Fitting an antibody to an acyltransferase surface

How can a binder grip a surface where acidic and basic side chains lie among aromatic rings and prolines? Charges need partners to repay the water they lose, while rings need a close fit. This is the problem posed by a site of strands, loops and a little helix on acyl-coenzyme A amino acid N-acyltransferase 2-like from Saccostrea.

Target sequence: MSKVKITVKPREALVDERVHIEVEGLPQNKPITIKASFQEEGLRFCSYECFTSTEGGHVVVERHVSVQGTYTGVESMGLFWSMKPEPFQRQHIRLLKRNVITPIVMTIAVYEGHLCWDELFDPPTKPVATSKVYRWYKHESVRREKVREGNIRGVLFTPSGPGPFPGIIDMFGSGGSVFEQRGALLTSKGFCVLSLAFFAYDDIYSMK

Starting antibody Fv: VH: EVQLQQSGPELVKPGASVKISCKASGYTFTKYLMNWMKQSPEKSLEWIGEIDPNDGDTTDNQKFKAKATLTVDKSSSTAYMQLKSLTSEDSAVYYCARSFFKYWGQGTSVTVSS VL: DIVLTQSPASLAVSLGQRATISCRASESVSLGKSNSLQWYQQKPGQPPKVLIYAASNLASGVPARFSGSGSGTDFSLNIHPVEEDDIAMYFCQQLWDTPYTFGGGTKLEIK

Here is the predicted structure of the unmutated complex.
Amino acid sequence: MSKVKITVKPREALVDERVHIEVEGLPQNKPITIKASFQEEGLRFCSYECFTSTEGGHVVVERHVSVQGTYTGVESMGLFWSMKPEPFQRQHIRLLKRNVITPIVMTIAVYEGHLCWDELFDPPTKPVATSKVYRWYKHESVRREKVREGNIRGVLFTPSGPGPFPGIIDMFGSGGSVFEQRGALLTSKGFCVLSLAFFAYDDIYSMK
Amino acid sequence: EVQLQQSGPELVKPGASVKISCKASGYTFTKYLMNWMKQSPEKSLEWIGEIDPNDGDTTDNQKFKAKATLTVDKSSSTAYMQLKSLTSEDSAVYYCARSFFKYWGQGTSVTVSS
Amino acid sequence: DIVLTQSPASLAVSLGQRATISCRASESVSLGKSNSLQWYQQKPGQPPKVLIYAASNLASGVPARFSGSGSGTDFSLNIHPVEEDDIAMYFCQQLWDTPYTFGGGTKLEIK
């Protein structure tokens, strides 16, 4: 029997770029589960999808139907979009990667059979194959600088190369933190972005 | 500042082994893949493989799977490549490079003389 | 393995003129709008230096006279105007599928 192989193309990309995910060497016409998982700062997230392998022993994520899981239907990026918190931790949290300098490292695991949610964390069998996908918000050519000017707090993201660049001021949320994910990604697409902290509001209150 | 510092030149006899080091500084070593390349005297470049320093997981070019072994030492932020059973065809400059290939080591020349 | 074919193998260009280097892949290295192709400059005794990432994006510290274009299987590096500092070898590399293969290189000389 051929060894099960997961192919991810490209293995390293920006978070908004498409990724081809394919599994080969599977038994023909059999139920298969693909799980994606990610962990950072003690928080764990996963998604899963269930397929029936082809007569050639293949599953191609962007072409084949997920019949159950954290999503159903045909969706090339469904494993990434449908991630939710794993059990045995705080629920009702959103997947946010606060450190935009390091990649999202997702583990892709393939199991025989159609597993349910509970079985993914105590599976009856080990995965038949695993692989990793590396996704960045910020390309290495993008400059990141913290900004502290009077009452203004934020992070300036600047593309490499000569300007001028289109400029964006990005504001998000409350609680005084800077939402860097969008600024880092937009700058990798050629925008100069100033991501502002809503918390500079708290500094303004302190002056009263 | 990101820096990759490779070990010095090696002059070795056929059949021997050599271990090349690549010491990383200026970034979180375990968060980026480390790649290894061979550049022959004719200036062609070949990718040997990559290693994830967090867990030692590798993806190898099948051409080099029997020749090269990639390892890491997390405590010293150093990646290693061991070349075994050396022949004159292994004489080349070898480079390490981090994910996206922006940062490269300075290169390590290996000369196999009979 | 994806084969990258560069042409020409060598190129002599007068200062101030345009140099164009081609890289053709044996299969597509693109998905959607993403192109997994990089261009490098290498001078003697030095490691390669990234010029262009994702086929068309200028790397940090690289002069604007360098540009890249293309998608799918056909890619080009342009240098205009050519300066004396541009005497070097130039390589393309695909980052789509392992092994991450390189083109054979193009030597640029000043006439």
């Amino acid at each position: 029997m051929s060894k099960v192989k997961i192919t991810v193309k490209p293995r390293e990309a920006l978070v908004d770029e498409r990724v081809h995910i394919e599994v080969e060497g599977l038994p023909q016409n059999k139920p298969i589960t693909i799980k994606a998982s990610f962990q950072e700062e003690g928080l764990r997230f996963c998604s899963y999808e269930c397929f029936t392998s082809t007569e050639g022993g293949h599953v191609v994520v962007e072409r084949h139907v997920s019949v159950q899981g954290t999503y159903t239907g045909v969706e090339s990026m469904g494993l990434f979009w449908s991630m939710k918190p794993e059990p045995f931790q705080r629920q009702h949290i959103r997947l946010l990667k606060r450190n935009v300098i390091t990649p999202i490292v997702m583990t892709i695991a393939v199991y025989e059979g159609h597993l349910c949610w509970d079985e993914l964390f105590d599976p009856p069998t080990k995965p038949v194959a695993t692989s990793k996908v590396y996704r960045w918000y910020k390309h290495e050519s993008v400059r990141r600088e913290k900004v502290r000017e009077g009452n203004i707090r934020g992070v300036l993201f600047t593309p490499s190369g000569p300007g001028p660049f289109p400029g964006i001021i990005d504001m998000f949320g409350s609680g005084g933190s800077v939402f860097e994910q969008r600024g880092a990604l937009l700058t990798s697409k050629g925008f100069c972005v100033l991501s502002l902290a809503f918390f500079a509001y708290d500094d303004i209150y302190s002056m009263k | 500042e990101v820096q990759l510092q490779q070990s010095g030149p090696e002059l070795v006899k056929p059949g021997a082994s050599v271990k090349i080091s690549c010491k990383a500084s200026g970034y979180t070593f375990t968060k980026y893949l480390m790649n290894w390349m061979k550049q022959s005297p004719e200036k062609s470049l070949e990718w040997i493989g990559e290693i994830d320093p967090n867990d030692g997981d590798t993806t190898d070019n099948q051409k080099f799977k029997a020749k090269a072994t990639l390892t890491v030492d997390k405590s010293s932020s150093t990646a290693y490549m061991q070349l075994k059973s050396l022949t004159s065809e292994d004489s080349a400059v070898y480079y390490c490079a981090r994910s996206f290939f922006k940062y490269w080591g300075q290169g390590t020349s290996v000369t196999v003389s009979s | 393995d994806i084969v990258l074919t560069q042409s020409p193998a060598s190129l002599a260009v007068s200062l101030g003129q345009r140099a164009t280097i081609s890289c053709r892949a044996s299969e597509s290295v693109s998905l959607g709008k993403s192109n997994s192709l990089q261009w490098y400059q290498q001078k003697p005794g030095q490691p390669p230096k990234v010029l262009i990432y994702a086929a068309s994006n200028l790397a940090s510290g690289v002069p604007a006279r360098f540009s890249g274009s293309g998608s799918g299987t056909d890619f080009s590096l342009n240098i205009h105007p050519v300066e004396e500092d541009d005497i070097a070898m130039y390589f393309c590399q695909q980052l789509w599928d392992t092994p991450y293969t390189f083109g054979g290189g193009t030597k640029l000389e000043i006439k």

Antibody residues are marked VH or VL, and numbering is sequential along each chain. All structures and binding outcomes here are computed, not measured. Each trial mutates the working design, initially the starting antibody, and is compared with it.

Trial 1. Would VL A59E+W96Y make a stronger or weaker binder?

Prediction: Stronger, and both mutations enter the working design. In CDR-L3, VL Y96 rests against target K9 and P10 as tryptophan did, so a smaller ring seems sufficient. VL 59 in CDR-L2 only grazes the target around S141 before and after. The contacts do not explain the gain.

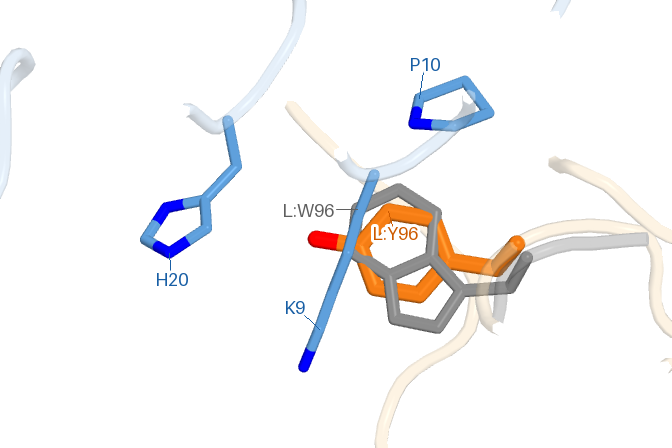
VL W96Y near target K9, P10 and H20, with the old side chain gray, the new one orange and target residues blue. Each close-up shows one of several predicted models, with close polar atoms joined by dashes; the text follows the consensus of the predictions, so the two can differ.

Trial 2. Does the antibody bind better with VH D55S+Y103L?

Prediction: No, worse. VH D55 in CDR-H2 forms a salt bridge with target K132, and VH Y103 in CDR-H3 lies against target E140. Neither replacement keeps a lasting contact, so the lost charge, the lost ring or both may be responsible.

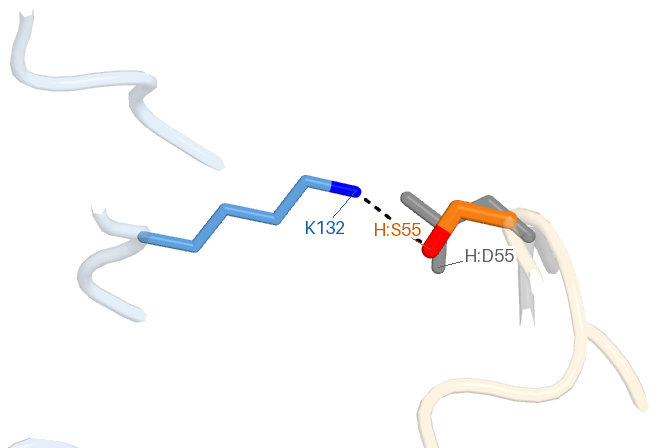
VH D55S with target K132.

Trial 3. Does VL L31A with VH E50S hold the target more firmly than the working design does?

Prediction: No, about as firmly, and neither is kept. VL A31 merely brushes target R18, where leucine covered R18, V19 and H20. VH S50 gives up a salt bridge to target R11 but also removes an acid from beside target E12, so relief from repulsion may offset the losses.

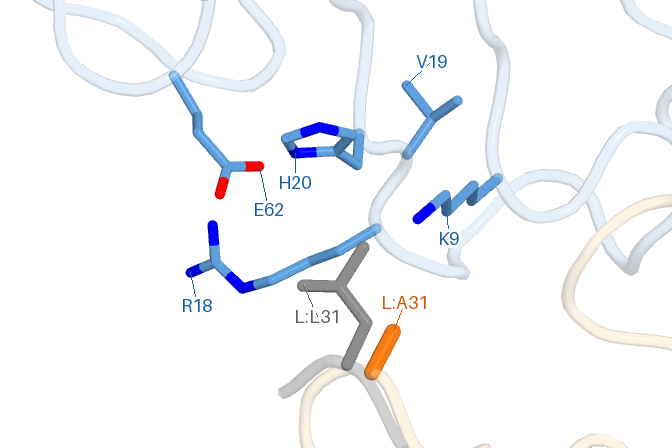
VL L31A with target R18, V19 and H20.

Trial 4. With VH L33F+VL N57G, is binding stronger or weaker?

Prediction: Weaker. In CDR-H1, VH L33 fits against target E12 and Y134, whereas phenylalanine meets K132 and Y134. Hydrogen bonds from VH D52 to target Y134 and VH S99 to target E12 disappear, suggesting that the ring disturbs its neighbors. VL 57 has no lasting contact either way.

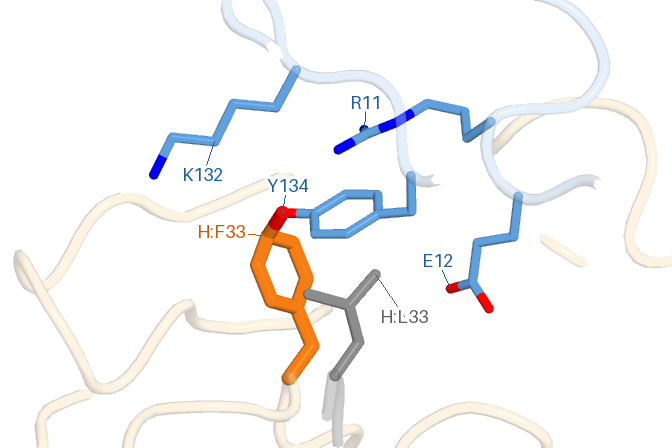
VH L33F with target E12, K132 and Y134.

Trial 5. Does VH Y32T+VL S34P improve binding?

Prediction: No, it stays about the same, and neither is kept. VH Y32 hydrogen-bonds to the backbone of target I101 and leans on W136, while threonine hardly reaches W136. VL P34 touches target E17 as serine did. A new hydrogen bond from VL Y53 to target S160 may compensate.

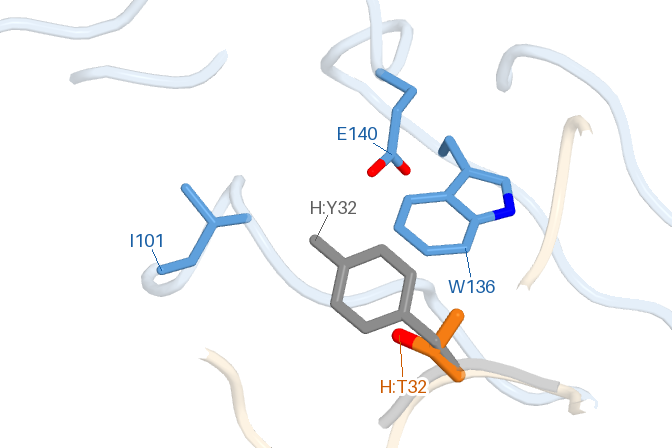
VH Y32T with target I101, W136 and E140.

Trial 6. Is the target held more firmly with VH S99R+VL L95M?

Prediction: No, less firmly. In CDR-H3, VH R99 replaces serine's hydrogen bond to target E12 with a salt bridge and still touches W136. VL 95 only skims target P10 in either form. Burying a long, charged side chain may cost more than the bridge repays.

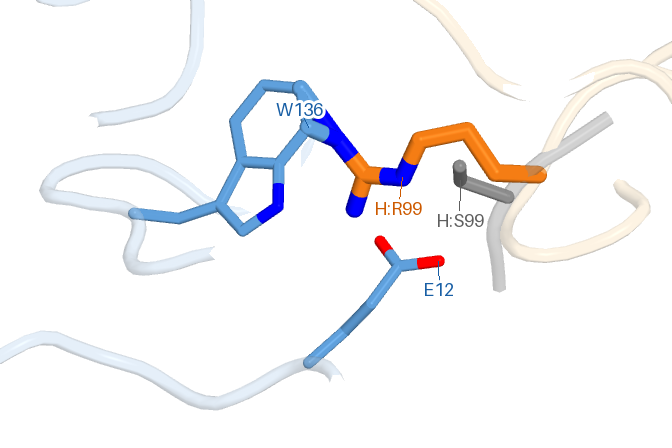
VH S99R with target E12 and W136.

Trial 7. Would you call VH T59S+K102G a stronger or weaker binder?

Prediction: Stronger, and both join the working design. VH K102 in CDR-H3 lies against target E140, whereas glycine hydrogen-bonds to it through the backbone. VL Y53 also gains a hydrogen bond to target S141. VH 59 stays in marginal contact with target R11. Removing the lysine may let the loop settle, though neither mutation is tested alone.

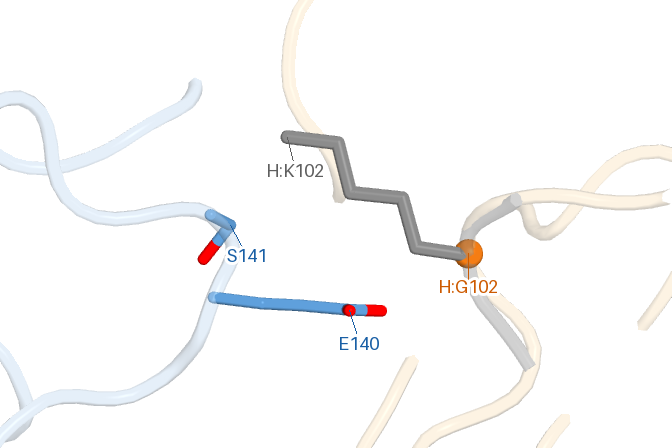
VH K102G with target E140 and S141.

Trial 8. Does the antibody bind better with VH Y32W+S99I?

Prediction: No, about the same, and neither is kept. VH W32 touches target W136 and E140, and VH I99 touches target E12 and W136. Their predecessors' hydrogen bonds to I101 and E12 are gone, and VH F100 leaves target H139 and E140. Added nonpolar surface may balance these losses.

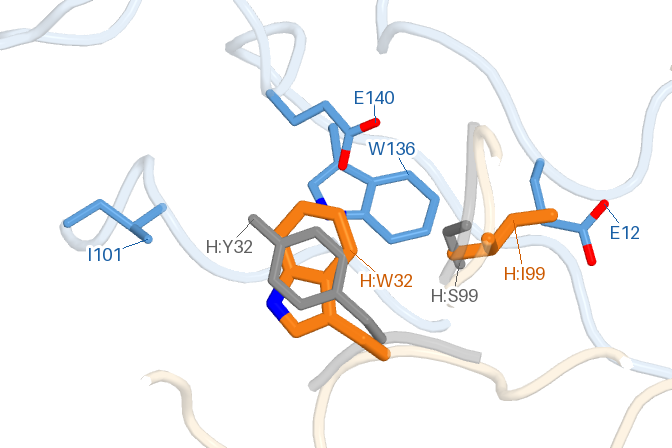
VH Y32W+S99I with target E12, I101, W136 and E140.

Trial 9. Does VH G102H+VL Y53E give a firmer hold?

Prediction: No, a looser one. VH H102 presses against target E140 without glycine's backbone hydrogen bond. At framework position VL 53, glutamate retains tyrosine's contacts with target H139 and S141 and adds a hydrogen bond to H139. However, VH L33, D52 and F100 each lose packing, so the wider fit may suffer.

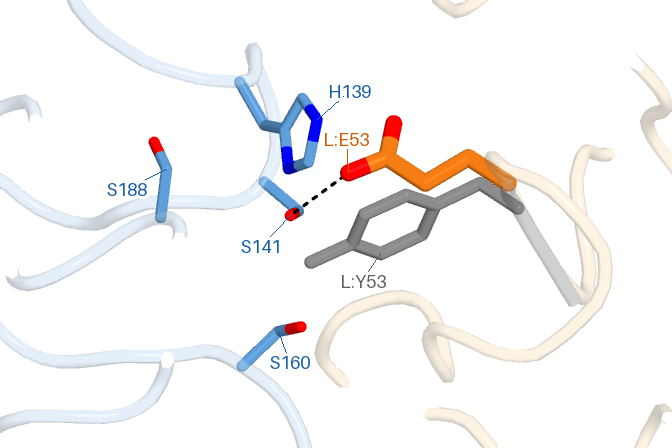
VL Y53E with target H139, S141 and S160.

Trial 10. Would VL S34K+Y53T strengthen or weaken binding?

Prediction: Weaken it. In CDR-L1, VL K34 turns a hydrogen bond with target E17 into a salt bridge, and VH D57 gains one with target K132. But VL T53, apparently too short, loses target H139 and S141, and hydrogen bonds to target I101 and S160 vanish elsewhere. The new charge pairs seem unable to cover this.

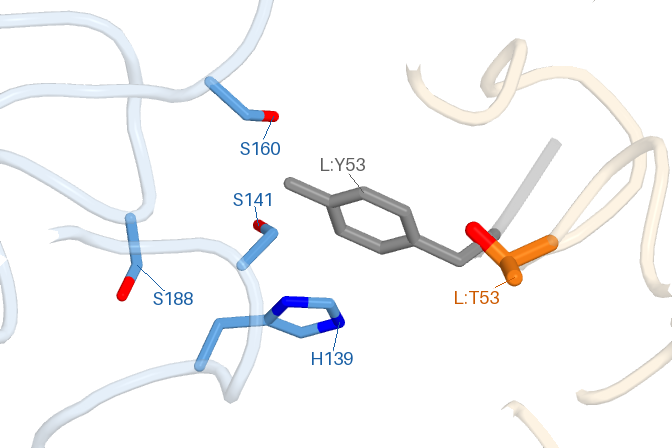
VL Y53T with target H139, S141 and S160.

Trial 11. Is binding better with VL S34Y+Y96D?

Prediction: No, far worse. VL Y34 spreads over target P10, A13 and E17 but lacks serine's hydrogen bond to E17. VL D96 loses the ring's contact with target P10 and touches K9 without forming a salt bridge. Uncovering the proline and leaving an acid unpaired are plausible costs, though VL Y34 may share the blame.

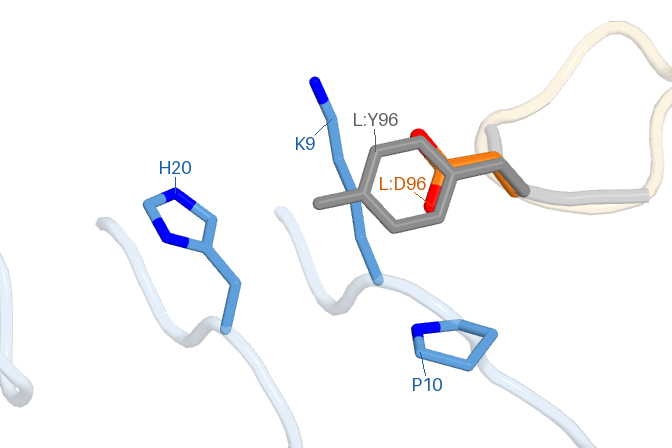
VL Y96D with target K9, P10 and H20.

Trial 12. Is the target bound more firmly with VH F100L+G102D?

Prediction: No, less firmly. VH F100 spans target W136, H139 and E140, while leucine keeps W136 but turns toward E12, A13 and L14. VH D102 loses contact with target E140, which may repel it. The antibody shifts position, and the hydrogen bonds of VH Y32 and S99 break.

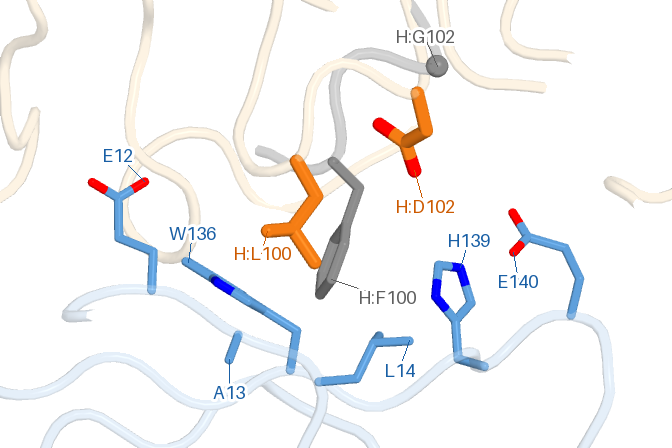
VH F100L+G102D with target E12, L14, W136, H139 and E140.

Trial 13. Does VH G102R+VL L58K make a stronger or weaker binder?

Prediction: Weaker. VH R102 reaches target E140 and S141, hydrogen-bonding to the E140 backbone, but VH F100 and Y103 lose their contacts with E140, as if crowded out. In CDR-L2, VL K58 gives up leucine's packing on target P162 and its backbone hydrogen bond to S160.

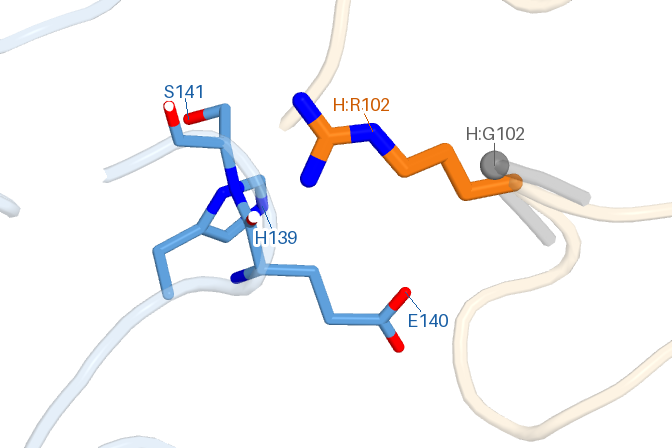
VH G102R with target H139, E140 and S141.

Trial 14. Does the antibody bind better with VL N57K+L58Y?

Prediction: Yes, better, and both join the working design. Where asparagine had no lasting contact, VL K57 hydrogen-bonds to the backbone of target S188, despite the like charge of K189 nearby. VL Y58 loses leucine's backbone hydrogen bond but lies along target S160, G161 and P162, while VL S60 now bonds to S160. A flat ring plausibly suits this glycine-proline loop.

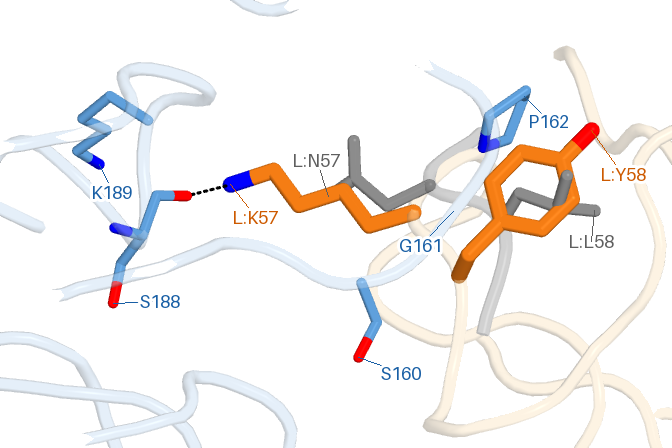
VL N57K+L58Y with target S160, G161, P162, S188 and K189.

Trial 15. Does VH S99R+F101K tighten the hold on the target?

Prediction: No, it loosens it. VH R99 loses serine's hydrogen bond to target E12 and touches only W136, while VH K101 loses phenylalanine's faint contact with target E140. VH Y32, L33 and D52 also shed contacts. Both trials with VH R99 fare worse, suggesting that arginine fits poorly, although each includes another mutation.

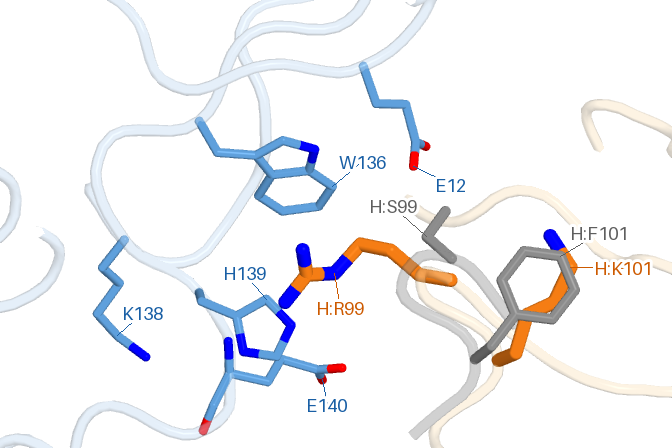
VH S99R+F101K with target E12, W136 and E140.

The best design overall comes from trial 14 and carries VH T59S+K102G and VL N57K+L58Y+A59E+W96Y. It is predicted to bind far better than the start, with a confidently modelled interface.

Its sequences are: VH: EVQLQQSGPELVKPGASVKISCKASGYTFTKYLMNWMKQSPEKSLEWIGEIDPNDGDTSDNQKFKAKATLTVDKSSSTAYMQLKSLTSEDSAVYYCARSFFGYWGQGTSVTVSS VL: DIVLTQSPASLAVSLGQRATISCRASESVSLGKSNSLQWYQQKPGQPPKVLIYAASKYESGVPARFSGSGSGTDFSLNIHPVEEDDIAMYFCQQLYDTPYTFGGGTKLEIK

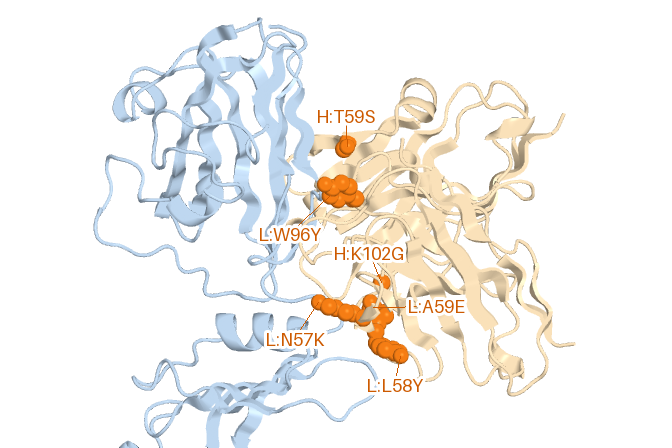
The whole final complex, with the target pale blue, the antibody pale orange and side chains that differ from the start as orange spheres.

What does this target want? Allowing for the pairing of mutations, the predictions favor aromatic rings at VH 100 against target W136, H139 and E140, at VL 53 against H139, at VL 58 along the G161 loop, and at VL 96 over K9 and P10. They favor glycine at VH 102, leucine at VH 33 and lysine at VL 57 reaching the target S188 backbone.

Salt bridges complete the modelled interface: VH D52 and D55 with target K132, VH R98 with target E140, and VL D97 with target K9. Of these, only VH D55 is varied. VH 32, VH 50 and VL 31 appear more tolerant, and VH 99 seems to accept serine or isoleucine.

The predictions argue against arginine at VH 99, histidine, aspartate or arginine at VH 102, and replacing the contact rings with short or charged side chains. They favor preserving the surrounding fit over adding a salt bridge.